# Side-chain replacements in a minibinder against holo-[acyl-carrier-protein] synthase

The target is bacterial holo-[acyl-carrier-protein] synthase, which activates acyl carrier protein by attaching its phosphopantetheine arm. The site is mostly helical and mixes aromatic and aliphatic side chains with several basic ones.

Target sequence: MRVKCGVDIIEISRVQKSIDNLGVSFLNKIFTEKEIEYCEKKGKSRYEHYAARFAVKEAVFKAISKTLEDKYSISWKNIETTNDEQGRPRVEITNINNNIIEDIDISISHCKEYAIANAVVVLNN

Starting 88-residue minibinder: SKLEKIDKLIDEAAEKTKKVDFDDESQSKKKKEAFEAIEKAFKAMAEGKLSKEEKQKFLDKVLDKILDRVFSATLDILDALEEIVLKN

Computed backbone of the complex, before any changes:
Amino acid sequence: MRVKCGVDIIEISRVQKSIDNLGVSFLNKIFTEKEIEYCEKKGKSRYEHYAARFAVKEAVFKAISKTLEDKYSISWKNIETTNDEQGRPRVEITNINNNIIEDIDISISHCKEYAIANAVVVLNN
Amino acid sequence: SKLEKIDKLIDEAAEKTKKVDFDDESQSKKKKEAFEAIEKAFKAMAEGKLSKEEKQKFLDKVLDKILDRVFSATLDILDALEEIVLKN
Repeated sequence: MRVKCGVDIIEISRVQKSIDNLGVSFLNKIFTEKEIEYCEKKGKSRYEHYAARFAVKEAVFKAISKTLEDKYSISWKNIETTNDEQGRPRVEITNINNNIIEDIDISISHCKEYAIANAVVVLNN
Repeated sequence: SKLEKIDKLIDEAAEKTKKVDFDDESQSKKKKEAFEAIEKAFKAMAEGKLSKEEKQKFLDKVLDKILDRVFSATLDILDALEEIVLKN
């Protein structure tokens, strides 16, 4: 059993700046429809939720990229954050060999200025 | 044409990023060369006096061809895009 982790911390204002300047082009490149719907429902606080999901994608990529034969076959939308009935974040990864990853979990935290995400991945042998 | 030059510069920047692991601290020289190619494309876009539609076309191409390759450098690249292309 092998365990990999990744962490990413980002300034919420940098993600906000990209959303404000690039609009739907940036949103549709990085985020899934489900992620956009979730974040937009947060109104004025949407940027911290976008930043958190961006950080999840970065953290997960860091955790798995060295295991992939071609790390560039996976894109931003292939790492999708959803929330369960209790509001807890979950992550789904697509466009990879399903036999590579046994399990994955994430954690998200933020304050006024920063969002941080951590990913822990259990690899199959 | 001016548009063909910009298009080619974006393609060249994308090719240089293919060979770089932006998460590998030992590849600083390759990262610098890739970033310089990206900035060269952005400067050409800024100087091109592009229509709104032309600018949007090249922005979409940058997002499609480059951002999937740069991962941890993505916000740095977007900062450069915003500074070089969108503020001018």

Initially, binder helix 3 runs past target Ser25, Lys29 and Trp76, and the following loop sets binder Phe71 against target Phe61 and Trp76. Helix 4 covers target Leu22, Phe26 and Phe54 and forms salt bridges with target Arg14 and Lys17.

All structures and binding effects here are computed, not measured in a laboratory. Each design is built on and compared with the baseline, meaning the best design so far.

## K18T and D79E

Modelled with the target, the K18T/D79E variant seems no different as a binder, so the baseline stays. Binder position 18, in helix 1, only grazes target Tyr72 with either residue. In helix 4, Glu79 keeps the salt bridge that aspartate makes with target Arg14, suggesting that either acid can reach.

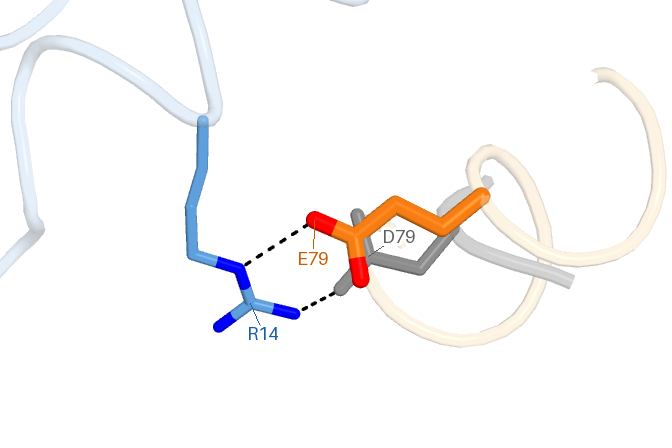
D79E beside target Arg14, with the old side chain gray, the new one orange and the target residue blue. Each close-up shows one of several predicted models, with close polar atoms joined by dashes; the text goes by what most predictions agree on, which may be fewer bonds.

## L63A and D76S

L63A with D76S is worth a look, because it is predicted to impair binding. Binder position 63 trades packing against target Ser25 for Lys29, while binder Ser76 cannot keep the aspartate's salt bridge to target Arg14. Either the smaller hydrophobic surface or the missing charge could be responsible, and neither replacement is kept.

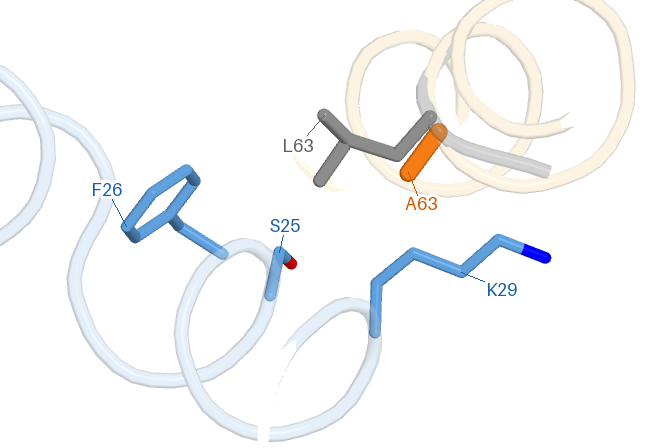
L63A with target Ser25, Phe26 and Lys29.

## L67V and T74F

The modelled interface after L67V and T74F is plausibly less stable, and both are dropped. Binder Phe74 adds target Phe26 and Ile30 to the threonine's contacts with Phe54 and Trp76. However, binder Val67 loses the backbone hydrogen bond to target Trp76, and binder Leu59 leaves target Leu22. Extra bulk may shift how the helices sit, though neither replacement is isolated.

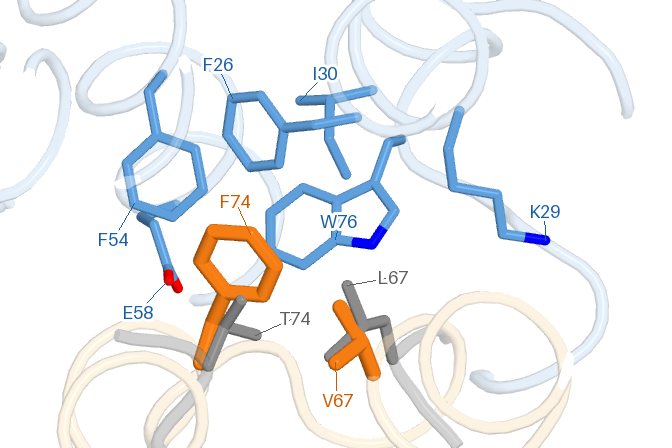
T74F and L67V among target Phe26, Ile30, Phe54 and Trp76.

## F71D, D79R and L86H

The F71D/D79R/L86H variant is expected to lose affinity and is set aside. Binder Asp71 brings a negative charge near target Glu58, and binder Arg79 turns a salt bridge with target Arg14 into a meeting of like charges. Binder His86 gives up leucine's packing against target Asn21 and Leu22. Any of these could contribute.

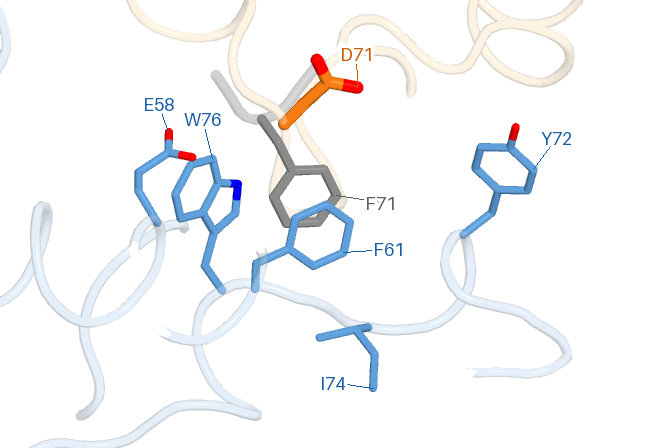
F71D near target Glu58, Phe61 and Trp76.

## L86K

The predicted effect of L86K, judged against the baseline, is a reduction in binding. Near the end of helix 4, binder Leu86 rests against target Asn21 and Leu22, whereas lysine finds no lasting partner. Hydrophobic cover here appears useful, and leucine stays.

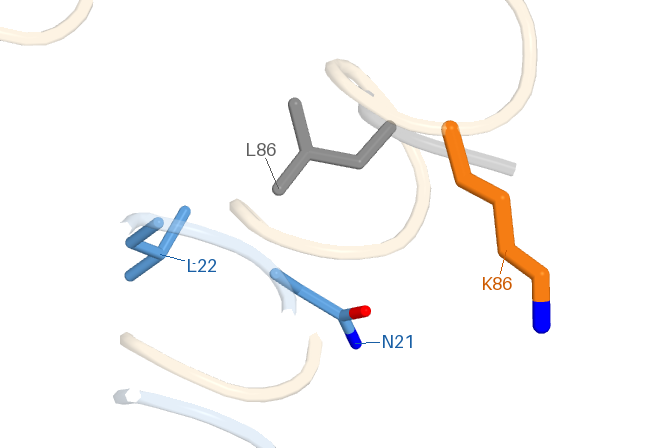
L86K with target Asn21 and Leu22.

## L67W and R69L

The L67W/R69L variant looks like a much weaker binder in the model and is discarded. Binder Trp67 lies against target Trp76 but lacks the backbone hydrogen bond to it, and binder Leu69 loses arginine's contact with target Tyr72. The hydrogen bond from binder Val20 to that tyrosine also goes, suggesting a disturbance that spreads beyond helix 3.

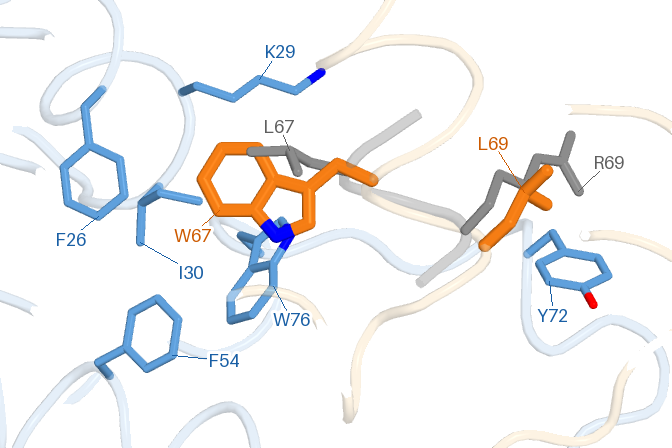
L67W and R69L with target Lys29, Tyr72 and Trp76.

## D21W, L78T and L81T

The combination of D21W, L78T and L81T deserves attention, because it is predicted to impair binding severely. In the baseline, binder Asp21 pairs with target Lys71, while binder Leu78 and Leu81 cover target Phe26 and Leu22, respectively. The variant cannot be placed reliably on the target, so there are no new contacts to interpret. Removing a salt bridge and two hydrophobic side chains is a plausible cause, and nothing carries forward.

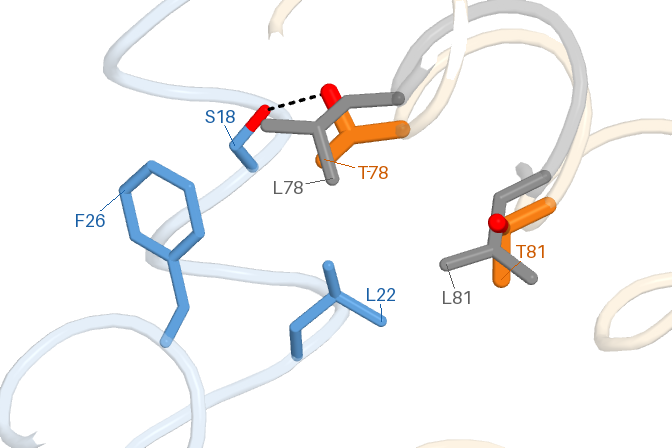
L78T and L81T with target Ser18, Leu22 and Phe26.

## F71A

After F71A, the computed interface is plausibly more stable, and this design becomes the baseline. Alanine gives up the ring's packing against target Phe61 and Trp76, but binder Arg69 gains a backbone hydrogen bond to target Trp76 and binder Val70 meets target Glu58. Target Lys29 switches its salt bridge from binder Asp68 to Asp64. The small residue may let the loop and its neighbours settle more comfortably.

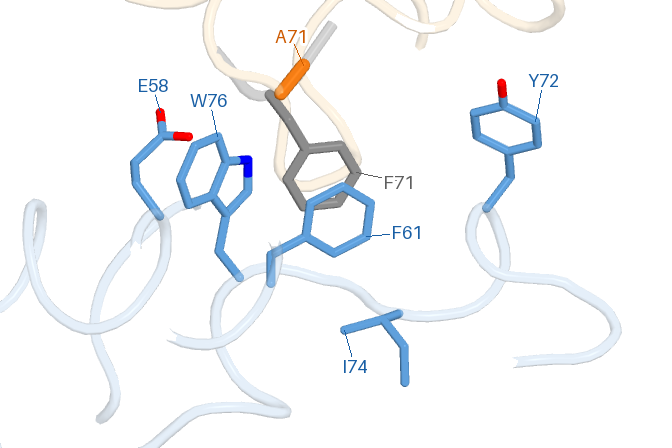
F71A near target Glu58, Phe61 and Trp76.

## A71L and E82D

The A71L/E82D variant is predicted to lose affinity, so the baseline holds. Binder Leu71 reaches target Phe61 and Tyr72, but the backbone hydrogen bonds from binder Leu67 and Arg69 to target Trp76 disappear. In helix 4, the shorter Asp82 forms a salt bridge with target Lys17 and a hydrogen bond with target Asn21. The losses beside the loop may outweigh these gains, although either replacement could be at fault.

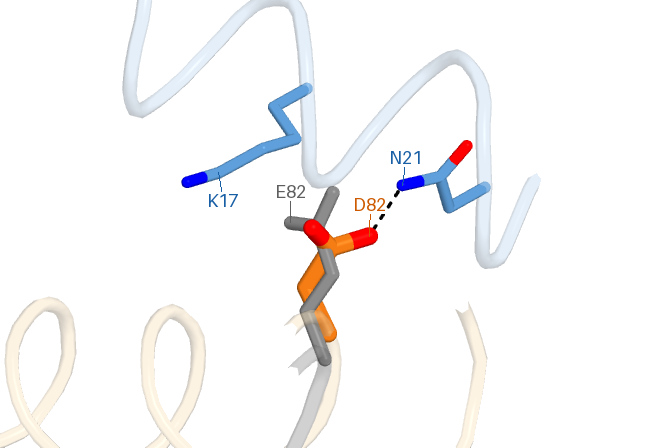
E82D with target Lys17 and Asn21.

## L67I and A71W

Against the baseline, the computed effect of L67I and A71W is an improvement in binding, and both carry forward. Binder Trp71 spreads across target Lys57, Phe61, Ser75, Trp76 and Ile79. Binder Ile67 keeps the backbone hydrogen bond to target Trp76 and adds packing, while binder Asp68 engages target Lys29 and Ser75. The broad indole probably fills this patch better than phenylalanine or leucine, though isoleucine may share the credit.

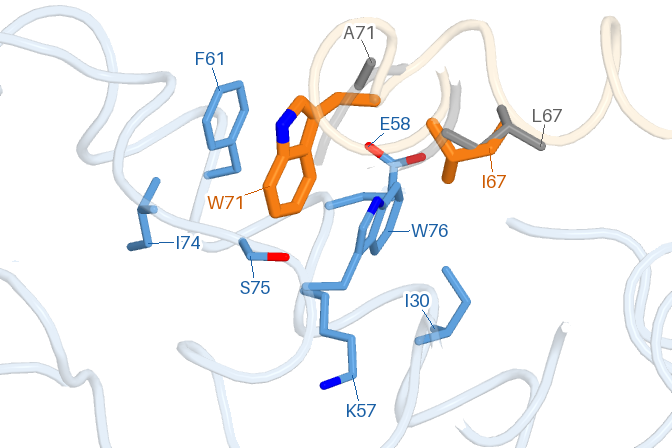
A71W and L67I among target Lys57, Phe61, Ser75 and Trp76.

## F22I and D64E

Modelled in the complex, the F22I/D64E variant seemingly binds as before, and it is not adopted. Binder Ile22, in a loop, gains a backbone hydrogen bond to target Tyr72, which phenylalanine only brushes. Either acid at binder position 64 has little contact with target Lys29. The added hydrogen bond brings no evident benefit.

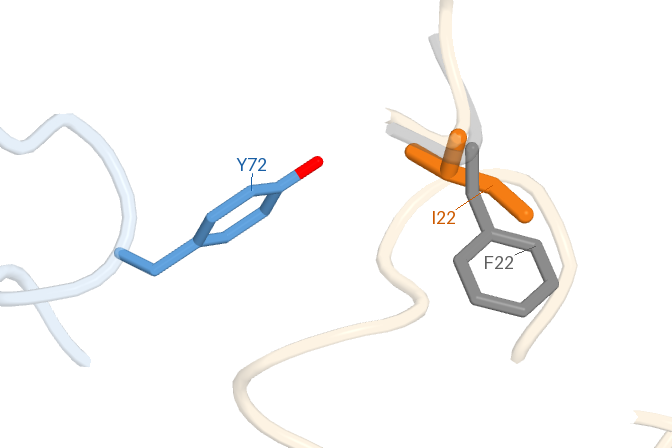
F22I beside target Tyr72.

## L75M

L75M is worth a look, because it doesn't move predicted binding. Methionine in helix 4 lies against target Ile10, Arg14 and Phe54 just as leucine does. This patch apparently accepts either similarly sized hydrophobic residue, and the baseline is unchanged.

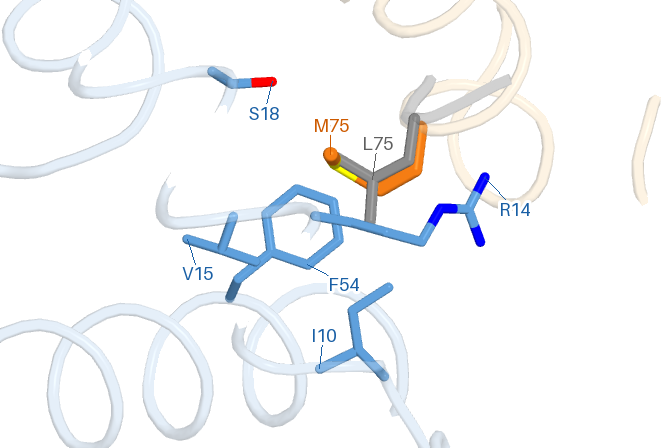
L75M with target Ile10, Arg14 and Phe54.

## R69Y, L75M and E82V

With R69Y, L75M and E82V, the modelled interface is plausibly more stable, and all three enter the baseline. Binder Tyr69 retains the contact with target Tyr72, and binder Met75 adds a backbone hydrogen bond to target Arg14. Binder Val82 still touches target Lys17 and Asn21 and now reaches Leu22, while its neighbour Glu83 takes over the salt bridge to that lysine. Valine may suit this partly hydrophobic surface, but this design cannot separate the three contributions.

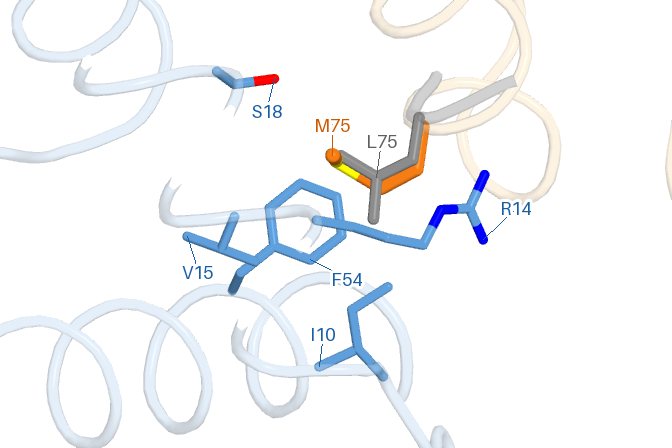
L75M among target Ile10, Arg14, Val15, Ser18 and Phe54.

## Y69R

The Y69R variant is expected to keep the baseline's affinity, and Tyr69 stays. Both binder side chains lie against target Tyr72. Since this reversal is neutral, as is L75M alone, E82V becomes the likeliest source of the preceding gain, possibly in combination with methionine.

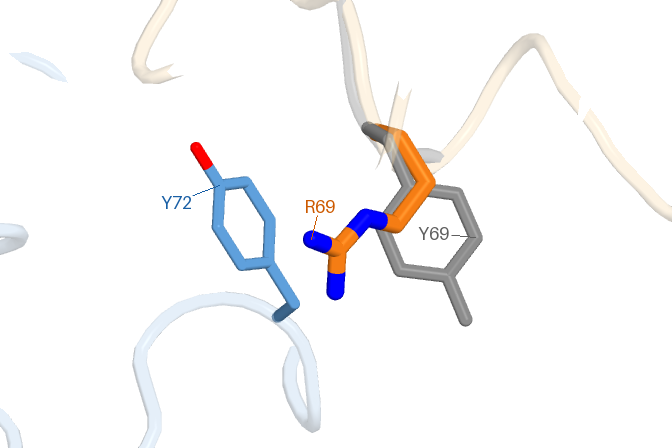
Y69R beside target Tyr72.

## E83K

The predicted effect of E83K on binding is neutral, and the baseline keeps glutamate. Binder Lys83 loses both the packing and the salt bridge with target Lys17 and finds no stable substitute. That ion pair seems dispensable, perhaps because water solvates the separated charges well.

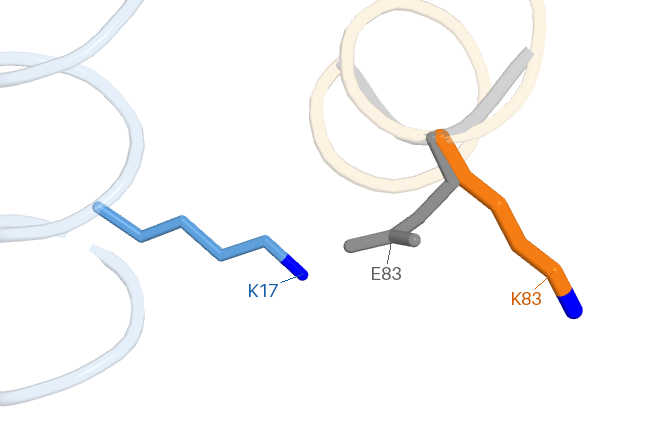
E83K beside target Lys17.

## L78H

The L78H variant, modelled with the target, appears to be a far weaker binder and is rejected. Binder His78 still meets target Phe26 and also touches Leu22, so the contacts alone don't explain the drop. A likely reason is the cost of burying a polar ring against hydrophobic residues that cannot satisfy its nitrogens.

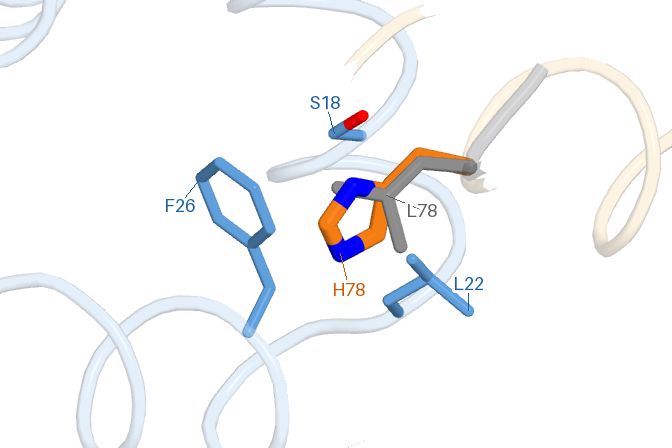
L78H with target Ser18, Leu22 and Phe26.

## W71Y

W71Y merits a look, because it is predicted to weaken binding. Of tryptophan's packing partners, binder Tyr71 retains only target Phe61. Hydrogen bonds from binder Asp68 to target Ser75 and from binder Ser72 to target Glu58 also vanish. The smaller ring apparently cannot span the patch, so tryptophan stays.

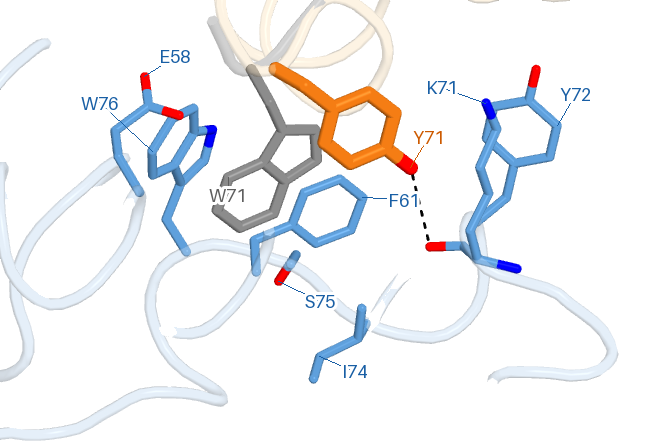
W71Y among target Glu58, Phe61, Ser75 and Trp76.

## The resulting design and what the predictions favor

The best design carries L67I, R69Y, F71W (by way of alanine), L75M and E82V. It is predicted to bind far better than the starting design, with a confidently modelled interface.

Final sequence: SKLEKIDKLIDEAAEKTKKVDFDDESQSKKKKEAFEAIEKAFKAMAEGKLSKEEKQKFLDKVLDKIIDYVWSATMDILDALVEIVLKN

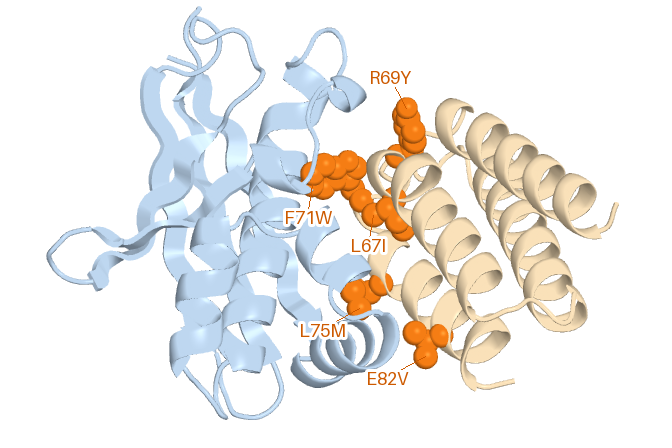
The whole final complex, with the target pale blue, the binder pale orange and side chains that differ from the start as orange spheres.

The predictions favor a hydrophobic face on binder helix 4. The clearest cases are Leu78 against target Phe26 and Leu86 beside target Asn21. Binder Leu81 and Val82 cover target Leu22, though their support comes from combined replacements, and binder position 75 takes leucine or methionine.

In the preceding loop, they favor binder Trp71 across target Phe61 and Trp76, together with binder Ile67 and its backbone hydrogen bond to the latter. Size alone is a poor guide at position 71, since alanine outperforms phenylalanine while tyrosine falls short of tryptophan.

Acids at binder positions 76 and 79, facing target Arg14, look worth keeping, although neither is removed in isolation. Binder position 69 accepts arginine or tyrosine, and position 83 tolerates either charge. The predictions argue against histidine at binder position 78, lysine at 86, a positive charge facing target Arg14, and combinations that cost the backbone hydrogen bond to target Trp76.